A histidine stands out as the only helical residue in this binding site, which is otherwise made of strands and loops. The target is an HPr domain-containing protein from Fictibacillus, and the binder is a nanobody.

Target sequence: MKNISSRSYSANGKITAAKAMSILKTAHKYKNKVFISREGMTLPAQQLASLVSFFLTLKEGESFLVIAEGRDADAFLDHLHHQFQ

Starting nanobody: QVQLQESGGGLVQAGGSLRLSCAASGSTSSIVIMGWYRQAPGKEREFVAGILRNGYPLYADSVKGRFTISRDNAKNTVYLQMNSLKPEDTAVYYCAVNALVEPRGGGGVLPSKQYWGQGTQVTVSS

Structure prediction before any mutation:
Amino acid sequence: MKNISSRSYSANGKITAAKAMSILKTAHKYKNKVFISREGMTLPAQQLASLVSFFLTLKEGESFLVIAEGRDADAFLDHLHHQFQ
Amino acid sequence: QVQLQESGGGLVQAGGSLRLSCAASGSTSSIVIMGWYRQAPGKEREFVAGILRNGYPLYADSVKGRFTISRDNAKNTVYLQMNSLKPEDTAVYYCAVNALVEPRGGGGVLPSKQYWGQGTQVTVSS
Repeated sequence: MKNISSRSYSANGKITAAKAMSILKTAHKYKNKVFISREGMTLPAQQLASLVSFFLTLKEGESFLVIAEGRDADAFLDHLHHQFQ
Repeated sequence: QVQLQESGGGLVQAGGSLRLSCAASGSTSSIVIMGWYRQAPGKEREFVAGILRNGYPLYADSVKGRFTISRDNAKNTVYLQMNSLKPEDTAVYYCAVNALVEPRGGGGVLPSKQYWGQGTQVTVSS
């Protein structure tokens, strides 16, 4: 079943370019449409520069959503959950 | 828990319009996405449109430009304006919401749960 699902994450410490690359590679592997979102800003997780810019402007403790749309949306989000623990 | 009430389905000629409504009640403060799925006979249920709490819309490619999703946060209600309807839009349309749930033991990541309405039939005649 194609689905749209989400997880909320807190910006606890630095989100590095390596983590942004991991999100991008994981999203590509699962063939989902993936978006990241926070108050006032939503963008597709398609290009590393955009993801890095998103994370560089996050405030400490600010929450953001990762949203996935596709057949494997929940599996992608579960995998990503382990990467951010 | 979240309860959903859909309305606005019916029969319409090709090229016509319908507006679907879905009101959410119960534990609504954690809803982050409201939207619509549809299921035609013999097919899997598929995503149609969703709208984030901040108003950002998401659309399936097959409905872009024809459907418009909106939400009223004060009423916890999502709307789907369906224009230029085609016979292939015929389906049962389900309201769905995605809500964050608090995990046991806390942590920096909140999982989500999907809640479903009972569905409303949309039939587009040629």

All structures and binding effects here come from computer prediction, not laboratory measurement. Residues are numbered sequentially along each chain, without an antibody numbering scheme. Mutations are always in the binder, and each mutant is built on and compared with the baseline, the best design so far.

## Mutant 1: L100F and V109I

Problem: In the binder's CDR3 loop, L100 rests against target S8, and V109 against target Y9 and H81. Would the L100F/V109I mutant be predicted to lose grip?

Solution: Yes, its modelled grip loosens, and the baseline stays. No reliable pose emerges. Both side chains grow, so crowding is possible, but neither can be singled out.

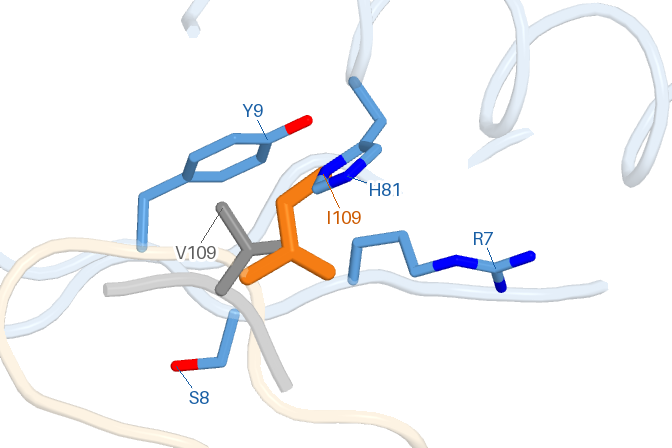
V109I near target R7, S8, Y9 and H81, with the old side chain gray, the new one orange and target residues blue. These views use one predicted model apiece and draw its polar contacts as dashes; a bond that most other predictions lack is treated as absent in the text.

## Mutant 2: Y56L and P111N

Problem: Y56 in CDR2 lies against target T42, while P111 in CDR3 grazes target R7. Tell me if Y56L with P111N compromises predicted binding.

Solution: Yes, predicted binding is compromised, and both are dropped. The binder's placement is uncertain, so contacts cannot show whether losing the aromatic ring or the rigid proline matters.

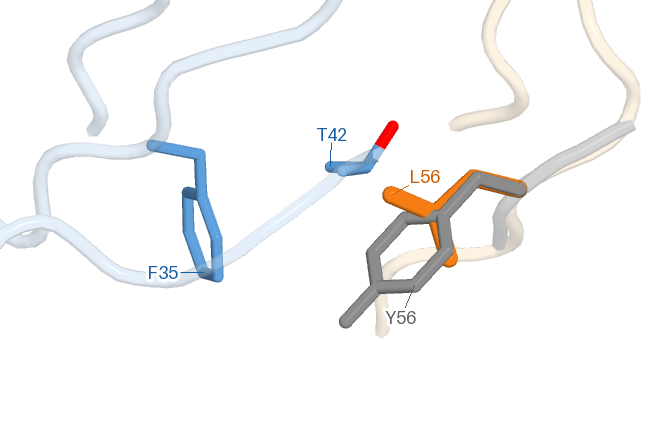
Y56L near target F35 and T42, with the mutant laid onto the baseline pose.

## Mutant 3: Y56H and L58P

Problem: In CDR2, Y56 touches target T42, and L58 meets the hydrophobic target residues I4 and F35. How would modelled binding shift with Y56H and L58P?

Solution: It would likely weaken, so the baseline holds. No dependable pose is found. Proline may distort the backbone, and histidine offers less nonpolar surface than tyrosine.

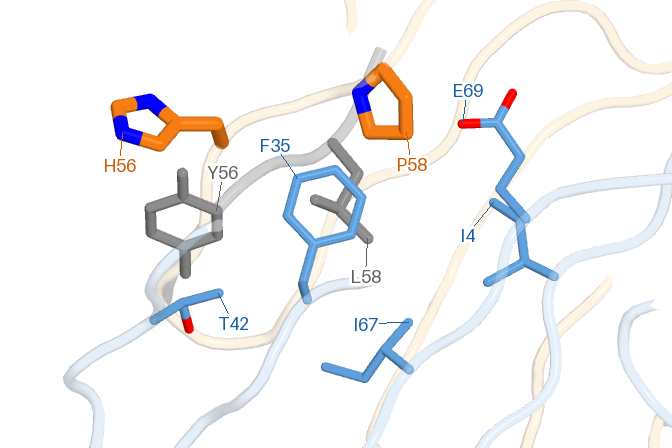
L58P and Y56H near target I4, F35, T42, I67 and E69.

## Mutant 4: P111D

Problem: P111 in CDR3 only brushes target R7. Before I order P111D, is it expected to hurt binding?

Solution: No, it helps greatly in the prediction and becomes the baseline. D111 forms a salt bridge with R7, and binder R104 now lies against R7 too, despite their like charges. Binder N98 trades its hydrogen bond with target S6 for one to the I4 backbone, while binder G108 loses its backbone bond to target S10. This lone mutation earns the credit, probably by giving the positive R7 a negative partner.

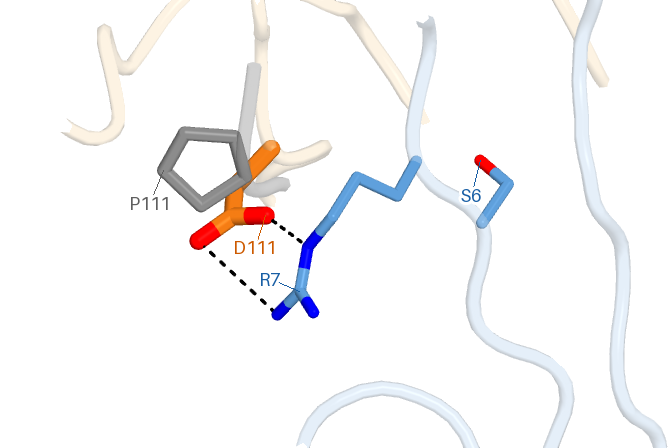
P111D beside target S6 and R7.

## Mutant 5: Y56F and L110V

Problem: Y56 now leans on target F35 and T42, and L110 in CDR3 forms a backbone hydrogen bond with target S8. Would Y56F with L110V loosen the computed grip?

Solution: Yes, the computed grip loosens, and neither is kept. Both new residues preserve those contacts, and the G108 bond returns. However, binder R104 leaves target R7 and binder L100 leaves target L65. The contacts give no clear cause.

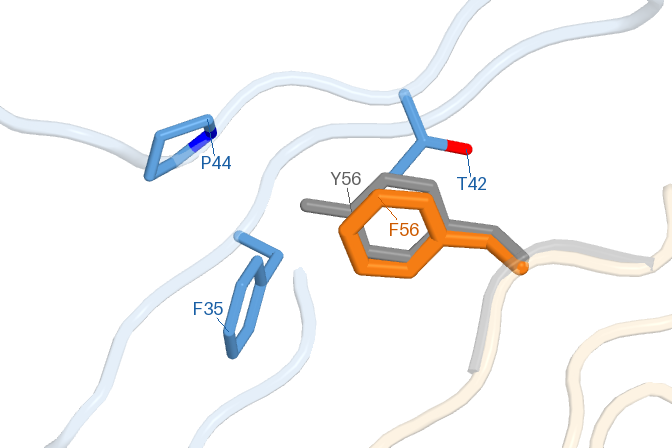
Y56F near target F35, T42 and P44.

## Mutant 6: R104Q and L110M

Problem: R104 in CDR3 touches target R7 and H81 and forms a salt bridge with target D78. L110 bonds to the target S8 backbone. Tell me if R104Q with L110M compromises modelled binding.

Solution: It does, and the baseline stands. M110 keeps the backbone bond, but Q104 makes no lasting contact. Binder framework residues Y37 and F47 also lose contacts with target I4 and K2, respectively. Losing arginine's reach and charge may contribute, though methionine could share the blame.

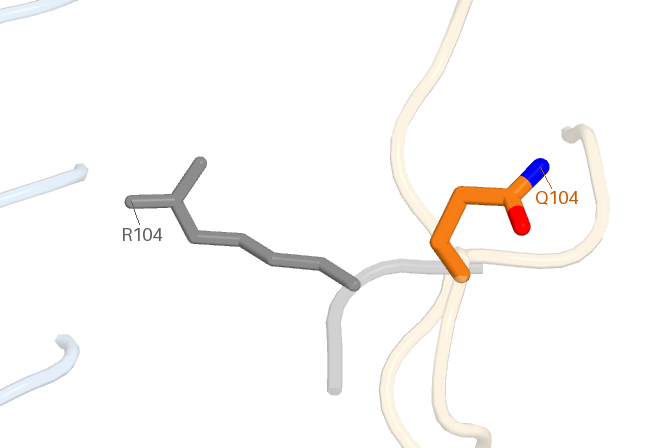
R104Q, with the baseline binder laid onto the new pose and no target residue close enough to draw.

## Mutant 7: N98R and L110S

Problem: In CDR3, N98 hydrogen-bonds to the target I4 backbone, and L110 to the target S8 backbone. How would predicted binding shift with N98R and L110S?

Solution: It would probably strengthen, and both join the baseline. Both bonds survive, and R98 also lies along target S5 and hydrogen-bonds to it. The bond between binder G108 and target S10 returns, although binder R104 loses its salt bridge to target D78. A long polar side chain at 98 plausibly suits this serine-rich strand, but serine at 110 may also help.

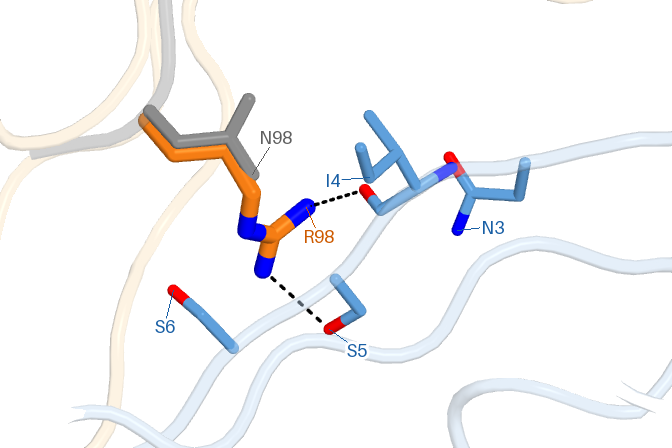
N98R beside target N3, I4, S5 and S6.

## Mutant 8: I33L and S110V

Problem: I33 in CDR1 sits against target I4, and S110 pairs with the target S8 backbone. Before I order I33L with S110V, does the prediction say it hurts binding?

Solution: Yes, predicted binding suffers badly, and both are discarded. There is no trustworthy pose to inspect. Valine at 110 has now appeared in two losing mutants, which is suggestive, but leucine may also fit I4 less well.

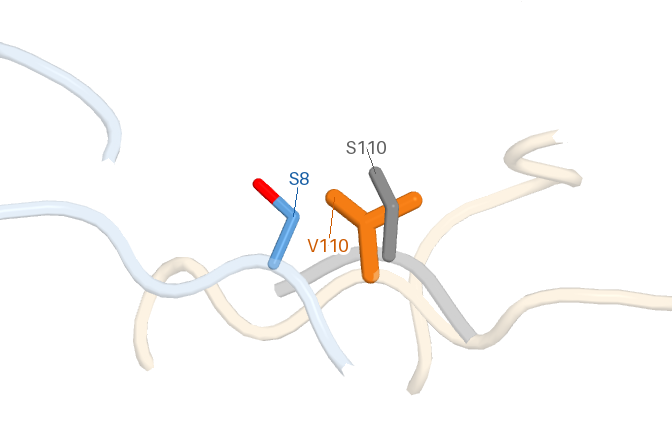
S110V beside target S8.

## Mutant 9: L58I and G105P

Problem: L58 in CDR2 contacts target I4 and F35, whereas G105 in CDR3 has no stable partner. Would the L58I/G105P mutant be expected to lose grip?

Solution: No, its expected grip tightens, making it the new baseline. I58 keeps both contacts and adds target E69. P105 still has no partner, but neighbouring R104 now touches and hydrogen-bonds to target H81. Binder R45 loses target M1. Isoleucine may fit the patch better, proline may steady the loop, or both.

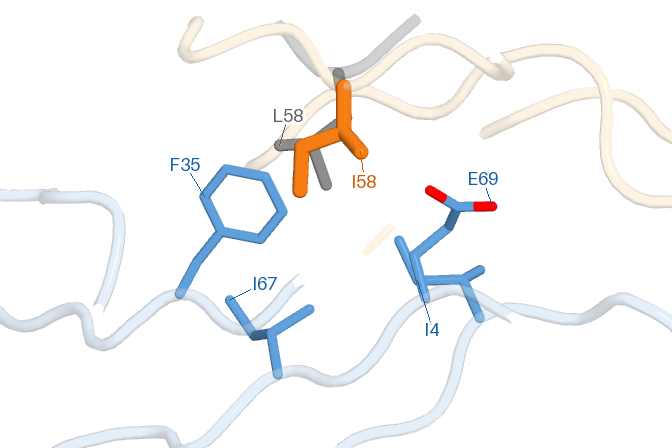
L58I among target I4, F35, I67 and E69.

## Mutant 10: Y56F and G108S

Problem: Y56 rests against target F35 and T42, and G108 in CDR3 bonds to the target S10 backbone. Tell me if Y56F with G108S compromises computed binding.

Solution: No, computed binding is essentially intact, and the baseline stays. All those contacts persist, suggesting that the tyrosine hydroxyl is dispensable. That casts more suspicion on L110V in mutant 5, although the baseline there was different.

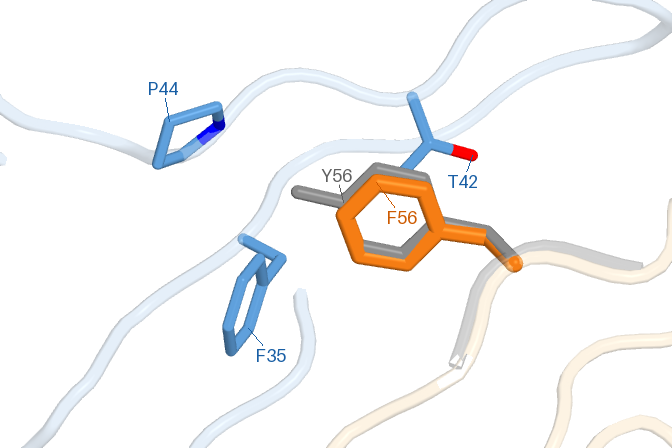
Y56F alongside target F35, T42 and P44.

## Mutant 11: S110R and S112K

Problem: In CDR3, S110 bonds to the target S8 backbone and S112 to the target S6 backbone. How would modelled binding shift with S110R and S112K?

Solution: It would likely weaken sharply, so neither is kept. The model finds no convincing pose. Long positive side chains on either side of binder D111 may crowd the strand and repel target R7.

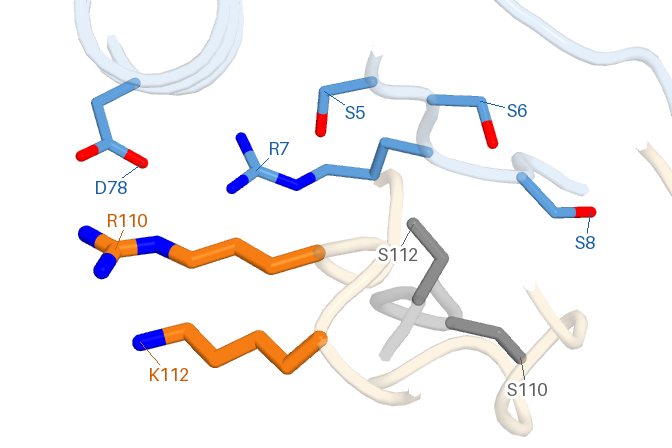
S112K and S110R near target S5, S6, R7, S8 and D78, with the mutant laid onto the baseline pose.

## Mutant 12: Y56T and I58M

Problem: Y56 covers target F35 and T42, and I58 meets target I4, F35 and E69. Before I order Y56T with I58M, is it predicted to hurt binding?

Solution: Yes, predicted binding suffers greatly, and the baseline holds. T56 hydrogen-bonds to T42 but no longer reaches F35, while M58 swaps E69 for target I67. Binder N54 gains hydrogen bonds to target S37 and R38. These added polar contacts apparently cannot offset losing the ring, the branched isoleucine, or both.

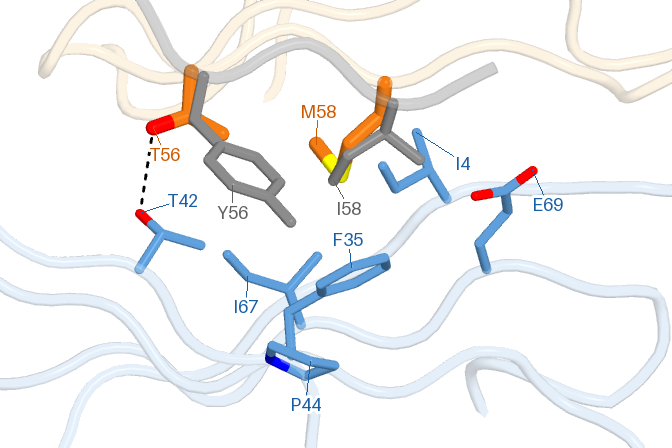
I58M and Y56T near target I4, F35, T42, P44, I67 and E69.

## Mutant 13: Y59L and S112N

Problem: Y59 in CDR2 skims target K33 and E69, and S112 bonds to the target S6 backbone. Would Y59L with S112N loosen the modelled grip?

Solution: Yes, the modelled grip loosens greatly, and both are dropped. L59 skims only K33. N112 hydrogen-bonds to target S6 and S8 and presses against R7, but binder I33 and R98 lose target I4, and binder Y37 loses target N3. The larger asparagine may push the interface out of alignment, though Y59L could contribute.

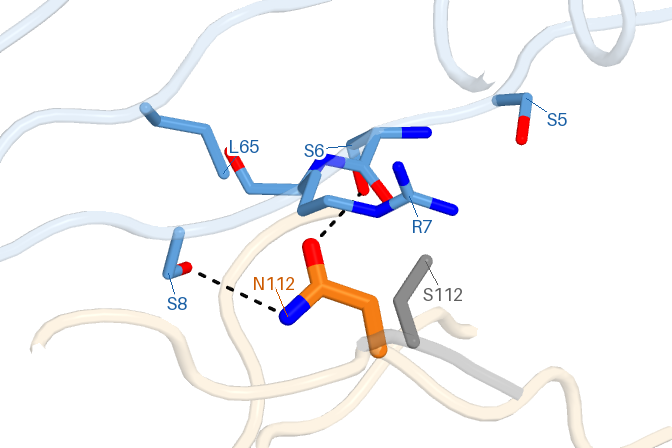
S112N near target S5, S6, R7, S8 and L65.

## Mutant 14: R98N and S112N

Problem: R98 engages target S5 and the I4 backbone, while S112 bonds to the target S6 backbone. Tell me if R98N with S112N compromises predicted binding.

Solution: Yes, predicted binding is severely compromised, and the baseline remains. N98 keeps only the I4 bond, N112 switches to S5, and binder R104 loses target H81. The result fits a preference for arginine at 98, serine at 112, or both.

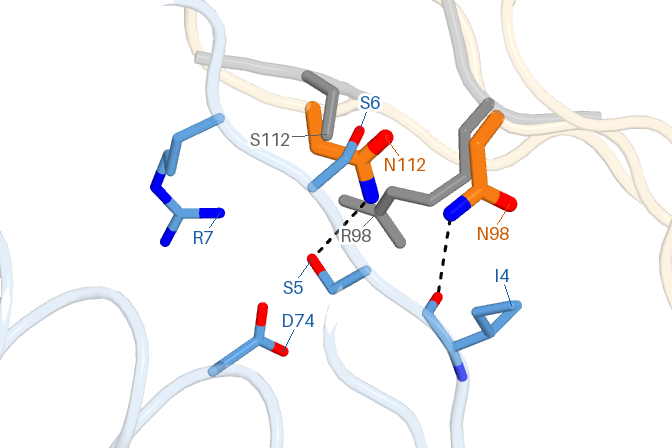
R98N and S112N near target I4, S5, S6, R7 and D74.

## Mutant 15: G108T

Problem: G108 in CDR3 makes a backbone hydrogen bond with target S10. How would computed binding shift with G108T?

Solution: It would probably not shift appreciably, so glycine stays. T108 makes the same bond. As with serine earlier, a small side chain seems tolerated because the backbone does the work.

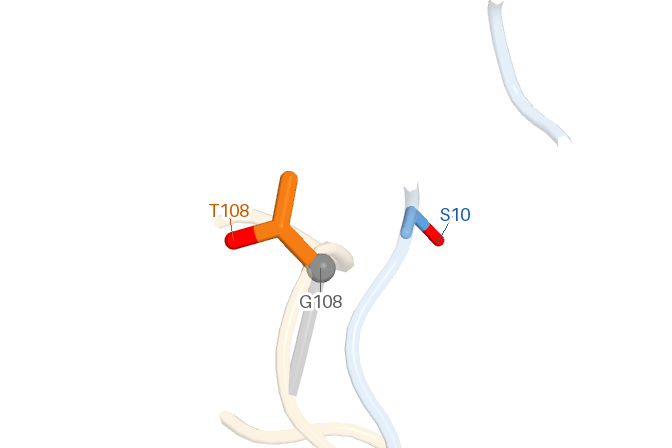
G108T beside target S10.

## Mutant 16: R98H and Q114W

Problem: R98 holds target S5 and the I4 backbone, and Q114 in CDR3 lightly touches target I4. Before I order R98H with Q114W, is it expected to hurt binding?

Solution: Yes, expected binding suffers heavily, and neither is adopted. The pose is too uncertain to read. Histidine lacks arginine's reach, and tryptophan may be too bulky beside I4.

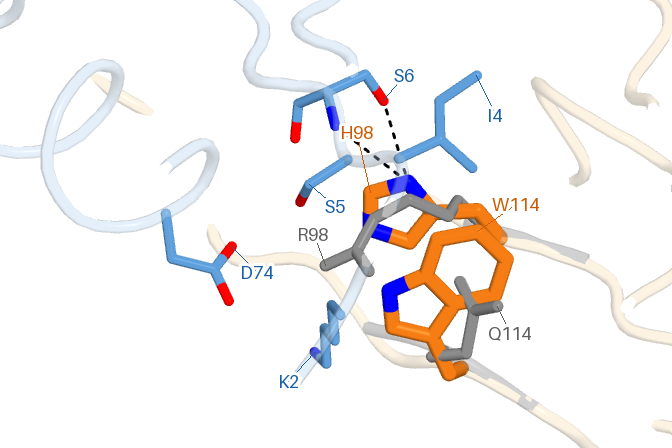
R98H and Q114W near target K2, I4, S5, S6 and D74.

## Mutant 17: I58F and S112T

Problem: I58 nestles against target I4, F35 and E69, and S112 bonds to the target S6 backbone. Would the I58F/S112T mutant lose grip in the prediction?

Solution: Yes, its predicted grip loosens, and the baseline stands. F58 exchanges E69 for target I67, and T112 keeps its bond. Binder L52, R98 and L100 lose contacts with target T42, I4 and S8, respectively. Extra bulk at either position may nudge the surfaces apart.

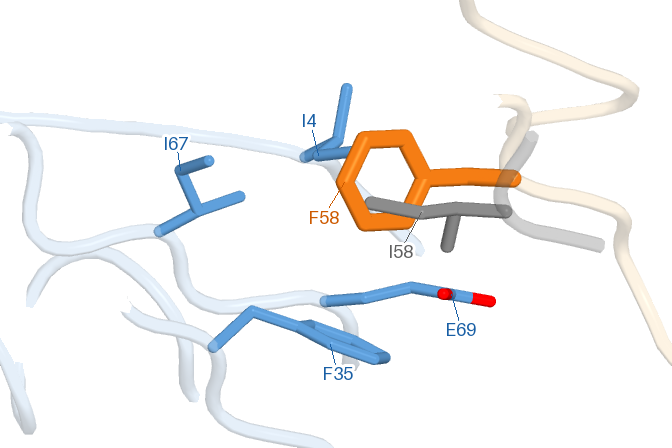
I58F among target I4, F35, I67 and E69.

## Mutant 18: L52Y and Y59F

Problem: In CDR2, L52 lies against target T42 and I67, and Y59 grazes target K33 and E69. Tell me if L52Y with Y59F compromises modelled binding.

Solution: Yes, modelled binding falls steeply, and both are discarded. No credible pose results. Tyrosine may overfill the space at 52, but the hydroxyl lost at 59 could matter too.

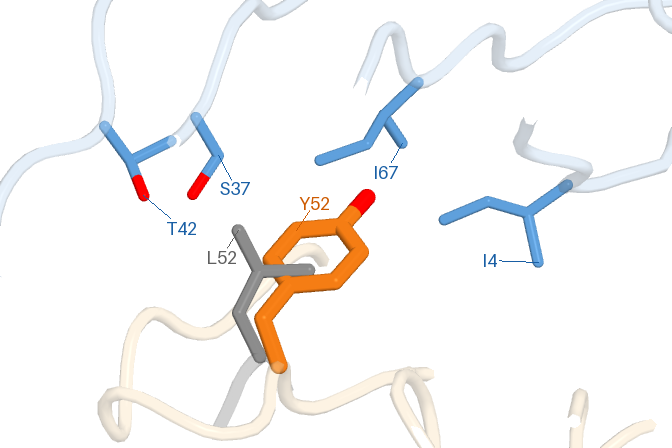
L52Y near target I4, S37, T42 and I67.

## What this target wants

The best design overall is mutant 9, which carries L58I, N98R, G105P, L110S and P111D. It is predicted to bind far better than the start, with a confidently modelled interface.

Final nanobody: QVQLQESGGGLVQAGGSLRLSCAASGSTSSIVIMGWYRQAPGKEREFVAGILRNGYPIYADSVKGRFTISRDNAKNTVYLQMNSLKPEDTAVYYCAVRALVEPRPGGGVSDSKQYWGQGTQVTVSS

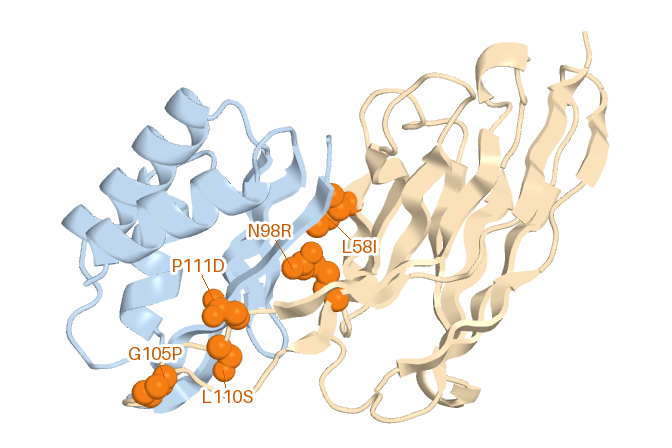
The final complex, with the target pale blue, the binder pale orange and side chains that differ from the start as orange spheres.

The predictions favor a CDR3 that follows the target strand from I4 to S10. The clearest preference is aspartate at binder 111, opposite target R7. Around it, they favor arginine at 98 for target S5 and serines at 110 and 112, with R104 and V109 against target H81. Binder 108 bonds through its backbone and accepts glycine, serine or threonine. Proline at 105 may help indirectly.

Across the sheet, the predictions favor moderate hydrophobic side chains at binder 33, 52 and 58 for target I4, F35 and I67, and an aromatic ring at 56 over target F35 and T42. Framework Y37 and F47 hold the target's N-terminal stretch, while binder E44 and D61 form salt bridges with target R71 and K33. These framework positions remain untested.

The predictions discourage positive charges flanking D111, anything larger than serine at 112, bulky rings at 52 or 58, and losing the six-membered ring at 56. Because these warnings come from paired mutations, each is less certain than the preference for D111.